# Side-chain swaps in a minibinder against a universal stress protein

The target is a universal stress protein from an unclassified Hyphomicrobium.

Target sequence: MYKKILLATDGSDLSEVAQSHAIALAKAFGSSVVVIYATPPWSSLVVGDAVVMYPPDDYEQTMDAAAQKLLGKVSDAFKAAGISVEAVHNTDPQAHKAIVETAKAKGCDLIVMGSHGRHGIAGLMLGSVANKTVTHAHVPVLICRT

Starting binder: SAEIIIGKDGKKIIIFIEDFYALIFHNKEEAEEFLKFATLIDEDDNYKYYSLGELLVIQDKDGNLAIRLQ

Co-folded model of the target and the binder:
């Protein structure tokens, strides 16, 4: 049971807590880990009167570089713990879809993630990504908060 | 602690118990299968406490699970 764990990360302190718990779970079950970083496409960032003059290609290159840096650090932590790890950067307007669909496609049987911030913006609520992931996941979900 | 409503499909409501993180299952049977890998180490009037490697797992009276690093 729990042969493959999906860790969703965004590089926040809360996702570092999720990472630590994913490491402990993977050690306990002998699991491999898939780490996903989901980022929005440029088209999701266009708002009202604001026009982003930054070309789409420069946006993707910037996001790819940030993703590789983050995923490299996270992968190194799993490797140092002796855990087989695969890293995925997924561009999707809906981060929860990227998370759930990757878990299905990779055969993950547990999802580990942060609650996405500071008790949510309205105090004790889950962030929208965590809430939607729990709602739509086909596997158990560990929700970590600080 | 906080309570979180889980979706339309009747899954367990999430409970944050002090410094523990919610482990959310679709049903009680999944939670009990998870606990087969853990060892009961203590019990009080409110909770059962299990050890799982470096993790501490607690179960409330309704069968909800939460975990943290020890």
């Amino acid at each position: 049971m729990y042969k493959k764990i999906l860790l969703a990360t965004d590089g926040s302190d809360l996702s570092e807590v999720a990472q630590s718990h994913a490491i402990a779970l993977a050690k306990a079950f002998g699991s491999s880990v898939v780490v996903i970083y989901a980022t929005p496409p440029w088209s999701s960032l266009v708002v009202g009167d604001a026009v982003v003059m930054y070309p789409p290609d420069d946006y993707e290159q910037t996001m790819d570089a940030a993703a590789q840096k983050l995923l490299g650090k996270v992968s190194d932590a799993f490797k140092a713990a002796g855990i087989s790890v695969e890293a995925v950067h997924n561009t999707d307007p809906q981060a929860h879809k990227a998370i759930v669909e990757t878990a299905k496609a990779k055969g993950c049987d547990l999802i580990v993630m942060g609650s996405h911030g500071r008790h949510g913006i309205a105090g004790l609520m889950l962030g929208s990504v965590a809430n939607k992931t729990v709602t739509h996941a086909h596997v158990p979900v560990l929700i970590c908060r600080t | 602690s906080a309570e979180i409503i889980i979706g339309k499909d009747g899954k367990k409501i999430i409970i944050f118990i002090e410094d523990f993180y919610a482990l959310i299952f679709h049903n009680k049977e999944e939670a009990e299968e998870f606990l087969k890998f853990a060892t009961l180490i203590d019990e009080d009037d409110n909770y059962k406490y299990y050890s799982l490697g470096e993790l501490l797992v607690i179960q409330d009276k309704d069968g909800n699970l939460a975990i943290r690093l020890q």

All structures here are computed, so every effect on binding is a prediction rather than a measurement.

## L52W and R68H

In the starting binder, our baseline, strand residue Leu52 rests against target Ala28 and Phe29, while Arg68 grazes target His21. When both swaps are modeled, the complex is greatly destabilized. No reliable pose emerges. Tryptophan may be too bulky against this target helix, though its effect is not isolated.

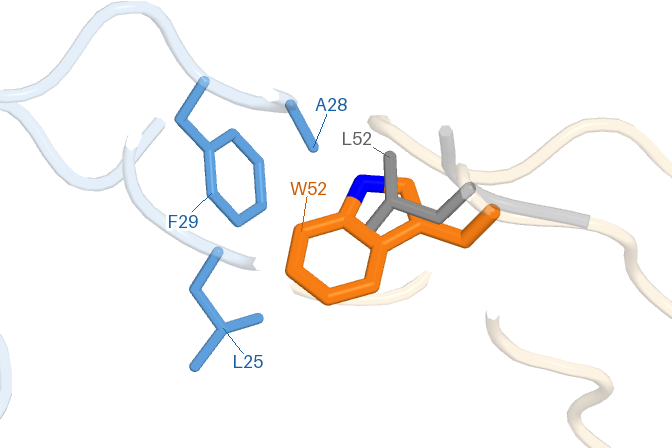
L52W beside target Leu25, Ala28 and Phe29, with the old side chain gray, the new one orange and target residues blue. Each close-up shows one of several predicted models, with close polar atoms joined by dashes; the description keeps to bonds found in a majority of the models.

## S1Y, I24M and L52W

Binder Ser1 has no lasting contact, Ile24 touches target Val134 and pairs backbones with Val141, and Leu52 meets target Ala28 and Phe29. The predicted interaction loses much of the baseline's strength. Its geometry is uncertain, and Trp52 is again a suspect.

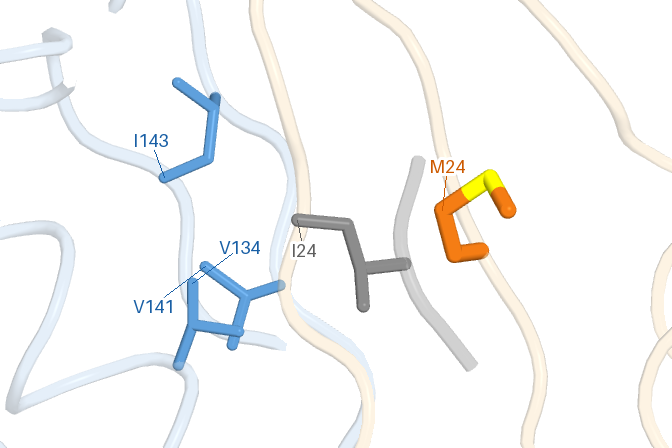
I24M overlaid on the earlier pose, near target Val134, Val141 and Ile143.

## I6S and A22I

Binder Ile6 brushes target Val134, and Ala22 pairs backbones with target Ile143. The computed verdict is worse binding, with no settled pose. Isoleucine might crowd the paired strands, or serine might loosen the binder's hydrophobic packing.

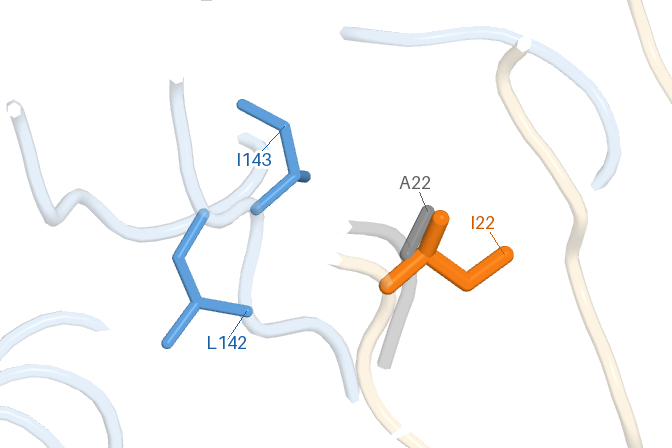
A22I beside target Leu142 and Ile143.

## E33M and I67F

Glu33, on the binder's helix, touches target Met1, while Ile67 sits among target His21, Leu25 and Leu142. Modeling these swaps strongly destabilizes the complex. The binder cannot be placed reliably, perhaps because phenylalanine overfills the space.

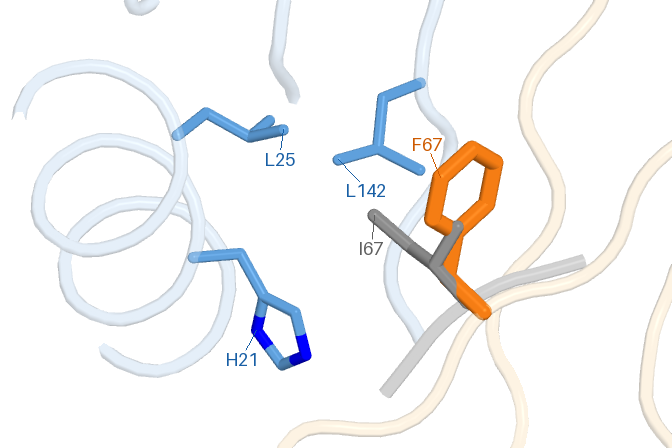
I67F among target His21, Leu25 and Leu142.

## F25V, E54I and L69F

Binder Phe25 covers target Pro140, Glu54 forms a salt bridge with target Lys27, and Leu69 meets target Ser20 and His21. The mutant's predicted interaction is far weaker than the baseline's. Its contacts are unresolved, but isoleucine cannot keep the salt bridge, which may contribute.

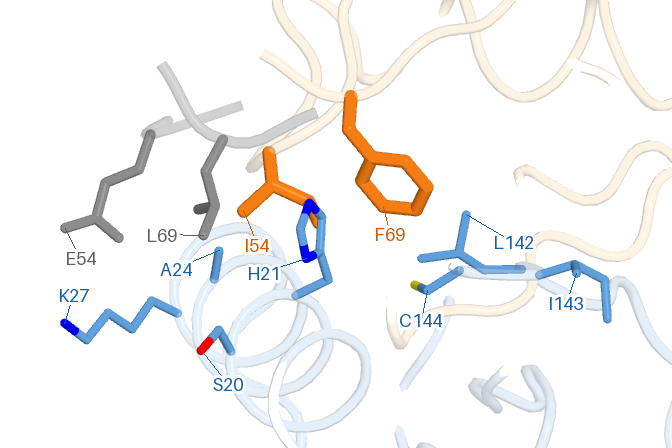
L69F and E54I overlaid on the earlier pose, with target residues including Ser20, His21 and Lys27.

## I4V, L55V and I67G

Binder Ile4 makes no regular contact, whereas Leu55 touches target Ala24 and Leu25, and Ile67 target His21, Leu25 and Leu142. Predicted binding worsens sharply, leaving no convincing pose. Shortening binder residues 55 and 67 probably hollows out a hydrophobic patch.

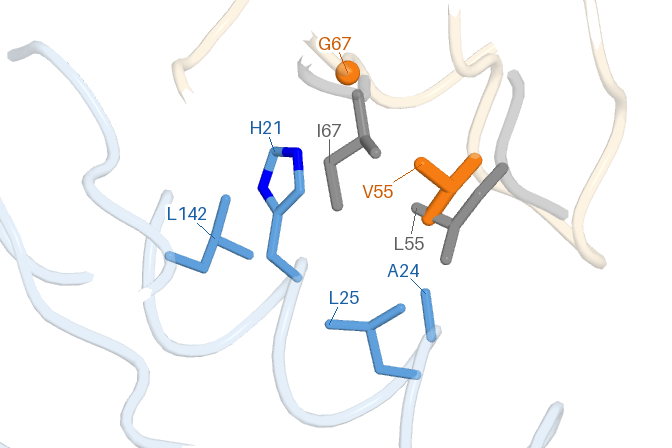
L55V and I67G facing target His21, Ala24, Leu25 and Leu142.

## F16I and Y21R

Binder Phe16 lies against target Ile143 and Arg145. Binder Tyr21 touches target Val17, His21, Cys144 and Arg145, hydrogen-bonding to the last one's backbone. With both swaps, the modeled complex is destabilized and its pose uncertain. Lost aromatic packing, or repulsion from target Arg145, could be responsible.

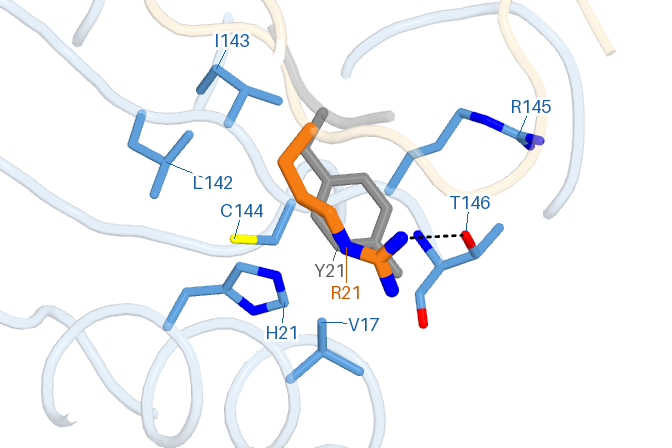
Y21R near target Val17, His21 and Leu142 through Thr146.

## I4V and K12R

Neither strand residue Ile4 nor loop residue Lys12 consistently touches the target. The predicted interaction gains strength over the baseline, and both swaps carry forward. Binder Arg12 now reaches target Val134, and Phe37 picks up target Tyr2. Val4 still makes no contact, so arginine's reach is the more visible explanation, though the swaps are not separated.

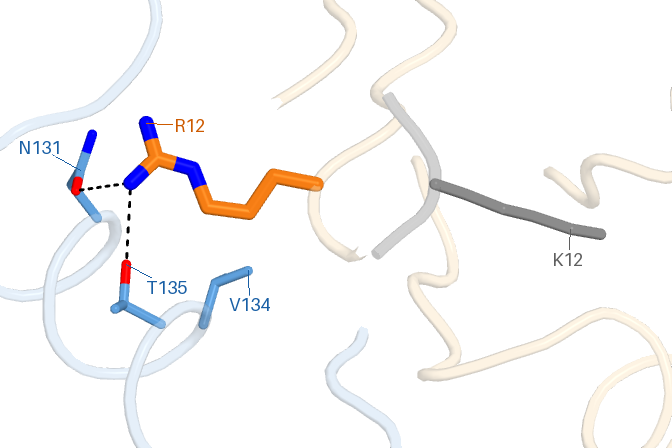
K12R near target Asn131, Val134 and Thr135, with the old binder overlaid on the new pose.

## F25Y and R68E

Binder Phe25 sits on target Pro140, and Arg68 skims target His21. Binding is computed to be much worse, with no trustworthy pose. Either burying a hydroxyl or reversing a charge could be costly.

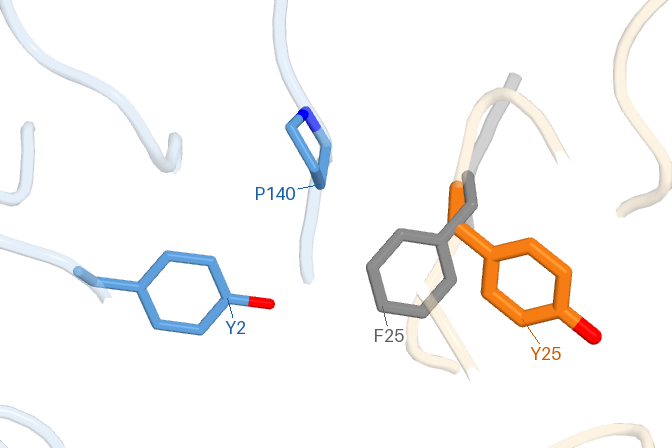
F25Y beside target Tyr2 and Pro140.

## R12N, F25Y and R68N

Binder Arg12 contacts target Val134, Phe25 target Pro140, and Arg68, faintly, target His21. When modeled, these swaps destabilize the complex. Asn12 hydrogen-bonds to target Asn131 and Thr135, Asn68 bonds to target His21, and Tyr25 keeps target Pro140, but binder Phe37 loses target Tyr2. The new bonds, competing with water, may not repay the lost packing. Since tyrosine fits here, Glu68 may explain the previous mutant's larger loss.

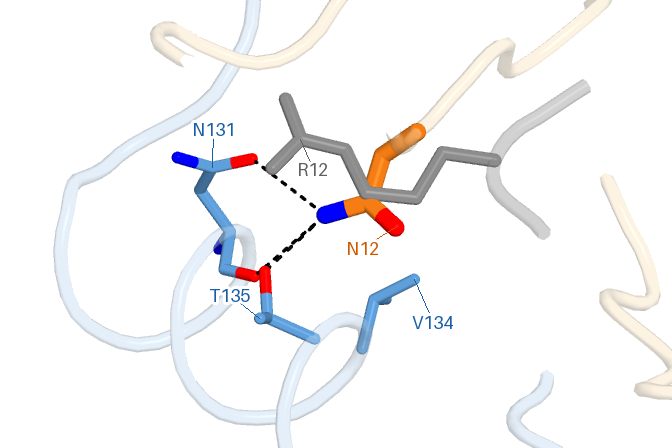
R12N beside target Asn131, Val134 and Thr135.

## I15A, Y21N and L23I

In the binder's sheet, Ile15 has no stable target contact, Tyr21 spans target Val17, His21, Cys144 and Arg145, and Leu23 touches target Leu142. The predicted interaction strengthens, making this mutant the baseline.

Asn21 still touches target Cys144 and hydrogen-bonds to His21 and the backbones of Arg145 and Thr146, while Ile23 retains target Leu142. Elsewhere, binder Asp19 gains a backbone hydrogen bond to target Thr146, Phe16 meets target Leu126, and Ile67 loses target Leu25. A compact amide plausibly suits the polar end of the target's chain, although any of the swaps may contribute.

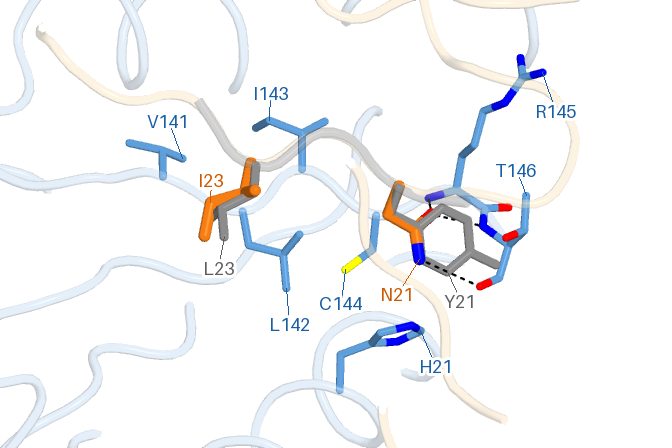
Y21N and L23I beside target His21 and Val141 through Thr146.

## V4I and D42N

Binder Val4 and Asp42 sit on strands without persistent target contacts. Predicted binding holds about steady, and the baseline stays. Neither new residue engages the target, consistent with that result.

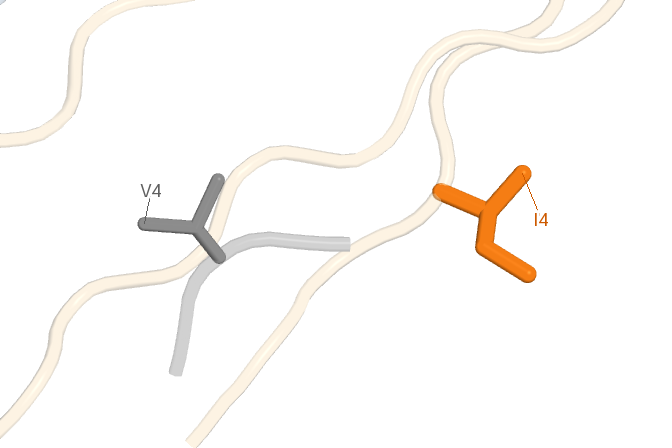
V4I with the old binder overlaid on the new pose and no target residue near enough to draw.

## V4I and R68K

Binder Val4 lies off the interface, and Arg68 only just reaches target His21. The modeled complex is essentially unaffected, so neither swap is kept. Lys68 preserves the charge and the glancing contact, which may be why little changes.

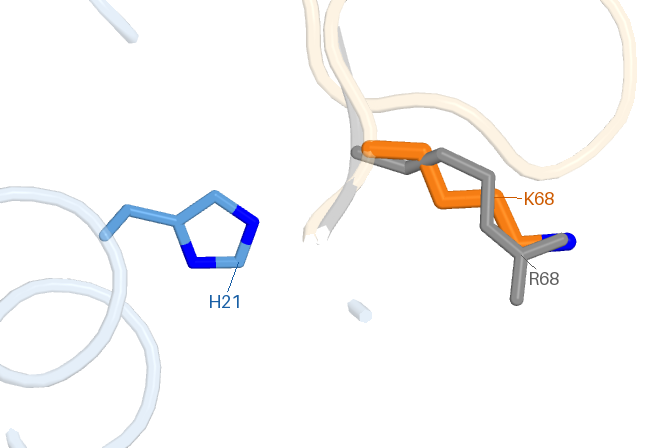
R68K beside target His21.

## F25I and L55R

Binder Phe25 covers target Pro140, and Leu55 lies against target Ala24 and Leu25. The predicted interaction falls far below the baseline in strength. No dependable pose remains, possibly because arginine brings charge into a nonpolar patch.

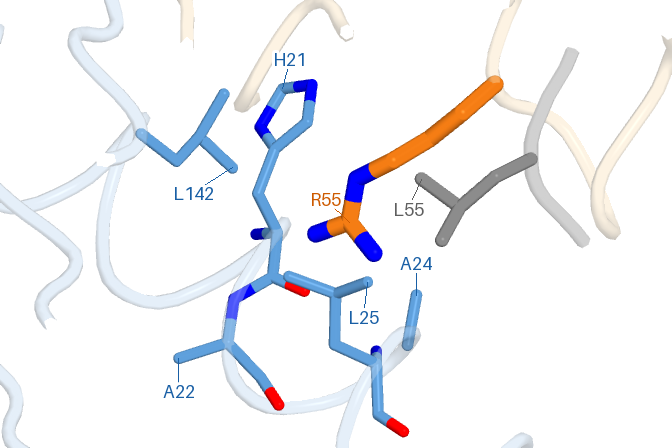
L55R overlaid on the earlier pose, near target His21, Ala22, Ala24, Leu25 and Leu142.

## F34P and L69D

Binder Phe34 meets target Tyr2 and Phe29, while Leu69 touches target Ser20 and His21. The computed verdict is much worse binding, without a defined pose. Proline probably disrupts the binder's helix, and aspartate would replace leucine's packing poorly.

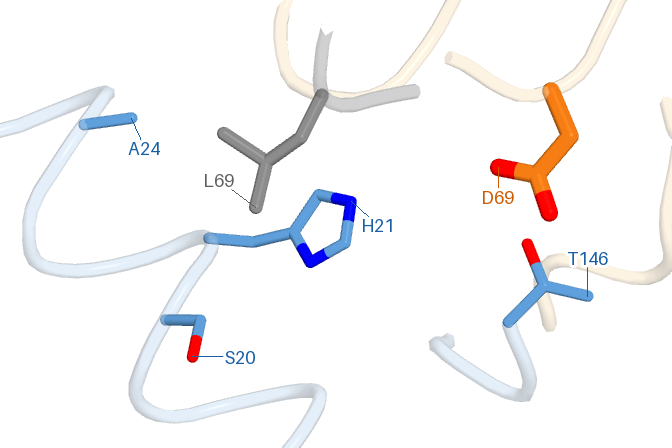
L69D overlaid on the earlier pose, near target Ser20, His21, Ala24 and Thr146.

## D42N and R68K

Binder Asp42 has no regular target partner, and Arg68 brushes target His21. Modeled together, the swaps stabilize the complex, and both join the baseline. Neither position changes its contacts. Instead, binder Lys8 gains packing with target Asn131 and Lys132 and a backbone hydrogen bond to Asn131, while binder Ile14 and Phe16 lose target Leu126. These shifts do not clearly explain the gain. Each swap was neutral alongside V4I, so the pairing, or keeping Val4, may matter.

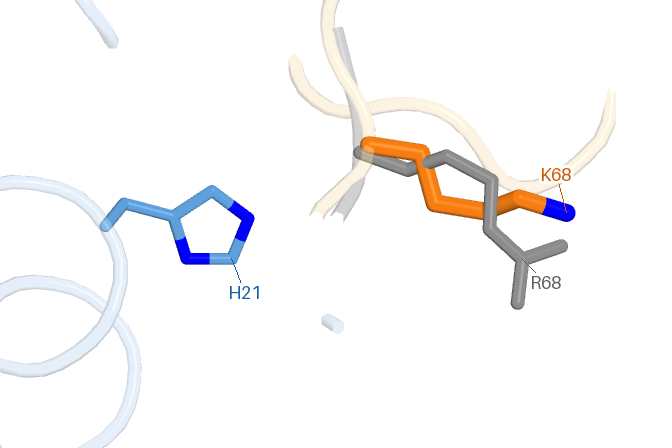
R68K next to target His21.

## I5V, I24P and L55D

Binder Ile5 touches target Met125 and Leu126, Ile24 meets target Val134 and pairs with Val141, and Leu55 covers target Ala24 and Leu25. The predicted interaction is far weaker than the baseline's, with no credible pose. Proline lacks the amide hydrogen used in strand pairing, and aspartate puts charge against nonpolar residues, so either could be damaging.

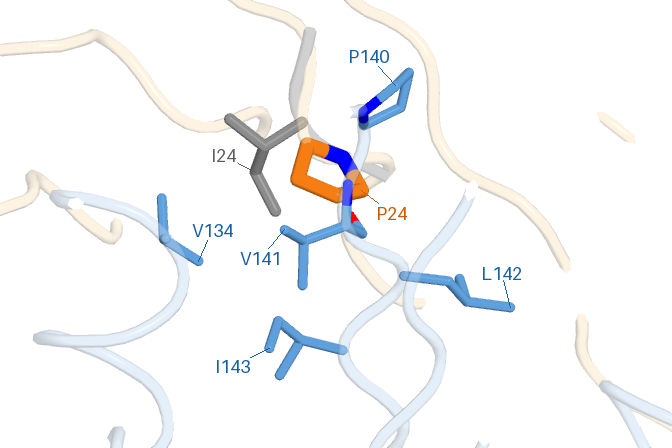
I24P overlaid on the earlier pose, near target Val134 and Pro140 through Ile143.

## What this target wants from a binder

The best design carries I4V, K12R, I15A, Y21N, L23I, D42N and R68K, and is predicted to bind far better than the start, with a confidently modeled interface.

Final binder: SAEVIIGKDGKRIIAFIEDFNAIIFHNKEEAEEFLKFATLINEDDNYKYYSLGELLVIQDKDGNLAIKLQ

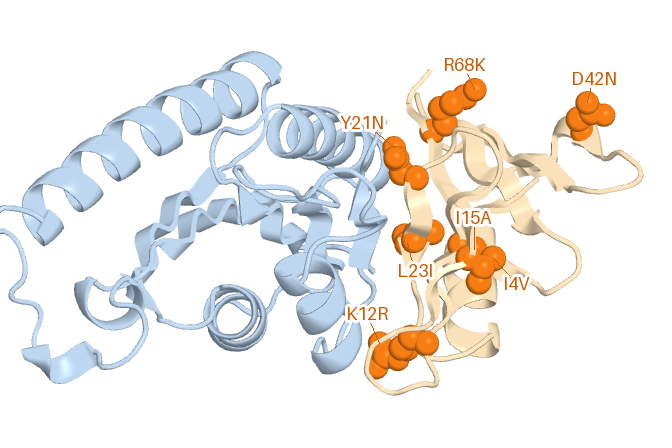
The final complex, with the target pale blue, the binder pale orange and side chains changed from the start as orange spheres.

The predictions favor a binder that extends the target's sheet, with Ala22 and Ile24 pairing with target Ile143 and Val141. Aliphatic side chains at binder positions 23, 52, 55, 67 and 69 cover target Leu142 and the helix from Ser20 to Phe29. Phenylalanines at binder positions 25, 34 and 37 meet target Pro140, Met1, Tyr2 and Phe29.

Toward the edges, the favored design is more polar: Asn21 bonds to the target's C-terminus, Arg12 reaches target Val134, and Glu54 pairs with target Lys27. Binder position 68 stays positively charged.

The models argue against extra bulk at binder positions 22, 52 and 67, trimming 55 and 67 together, charge at 55 or 69, and proline in the pairing strand or the helix. Because every mutant combines swaps, these preferences for individual positions remain inferences.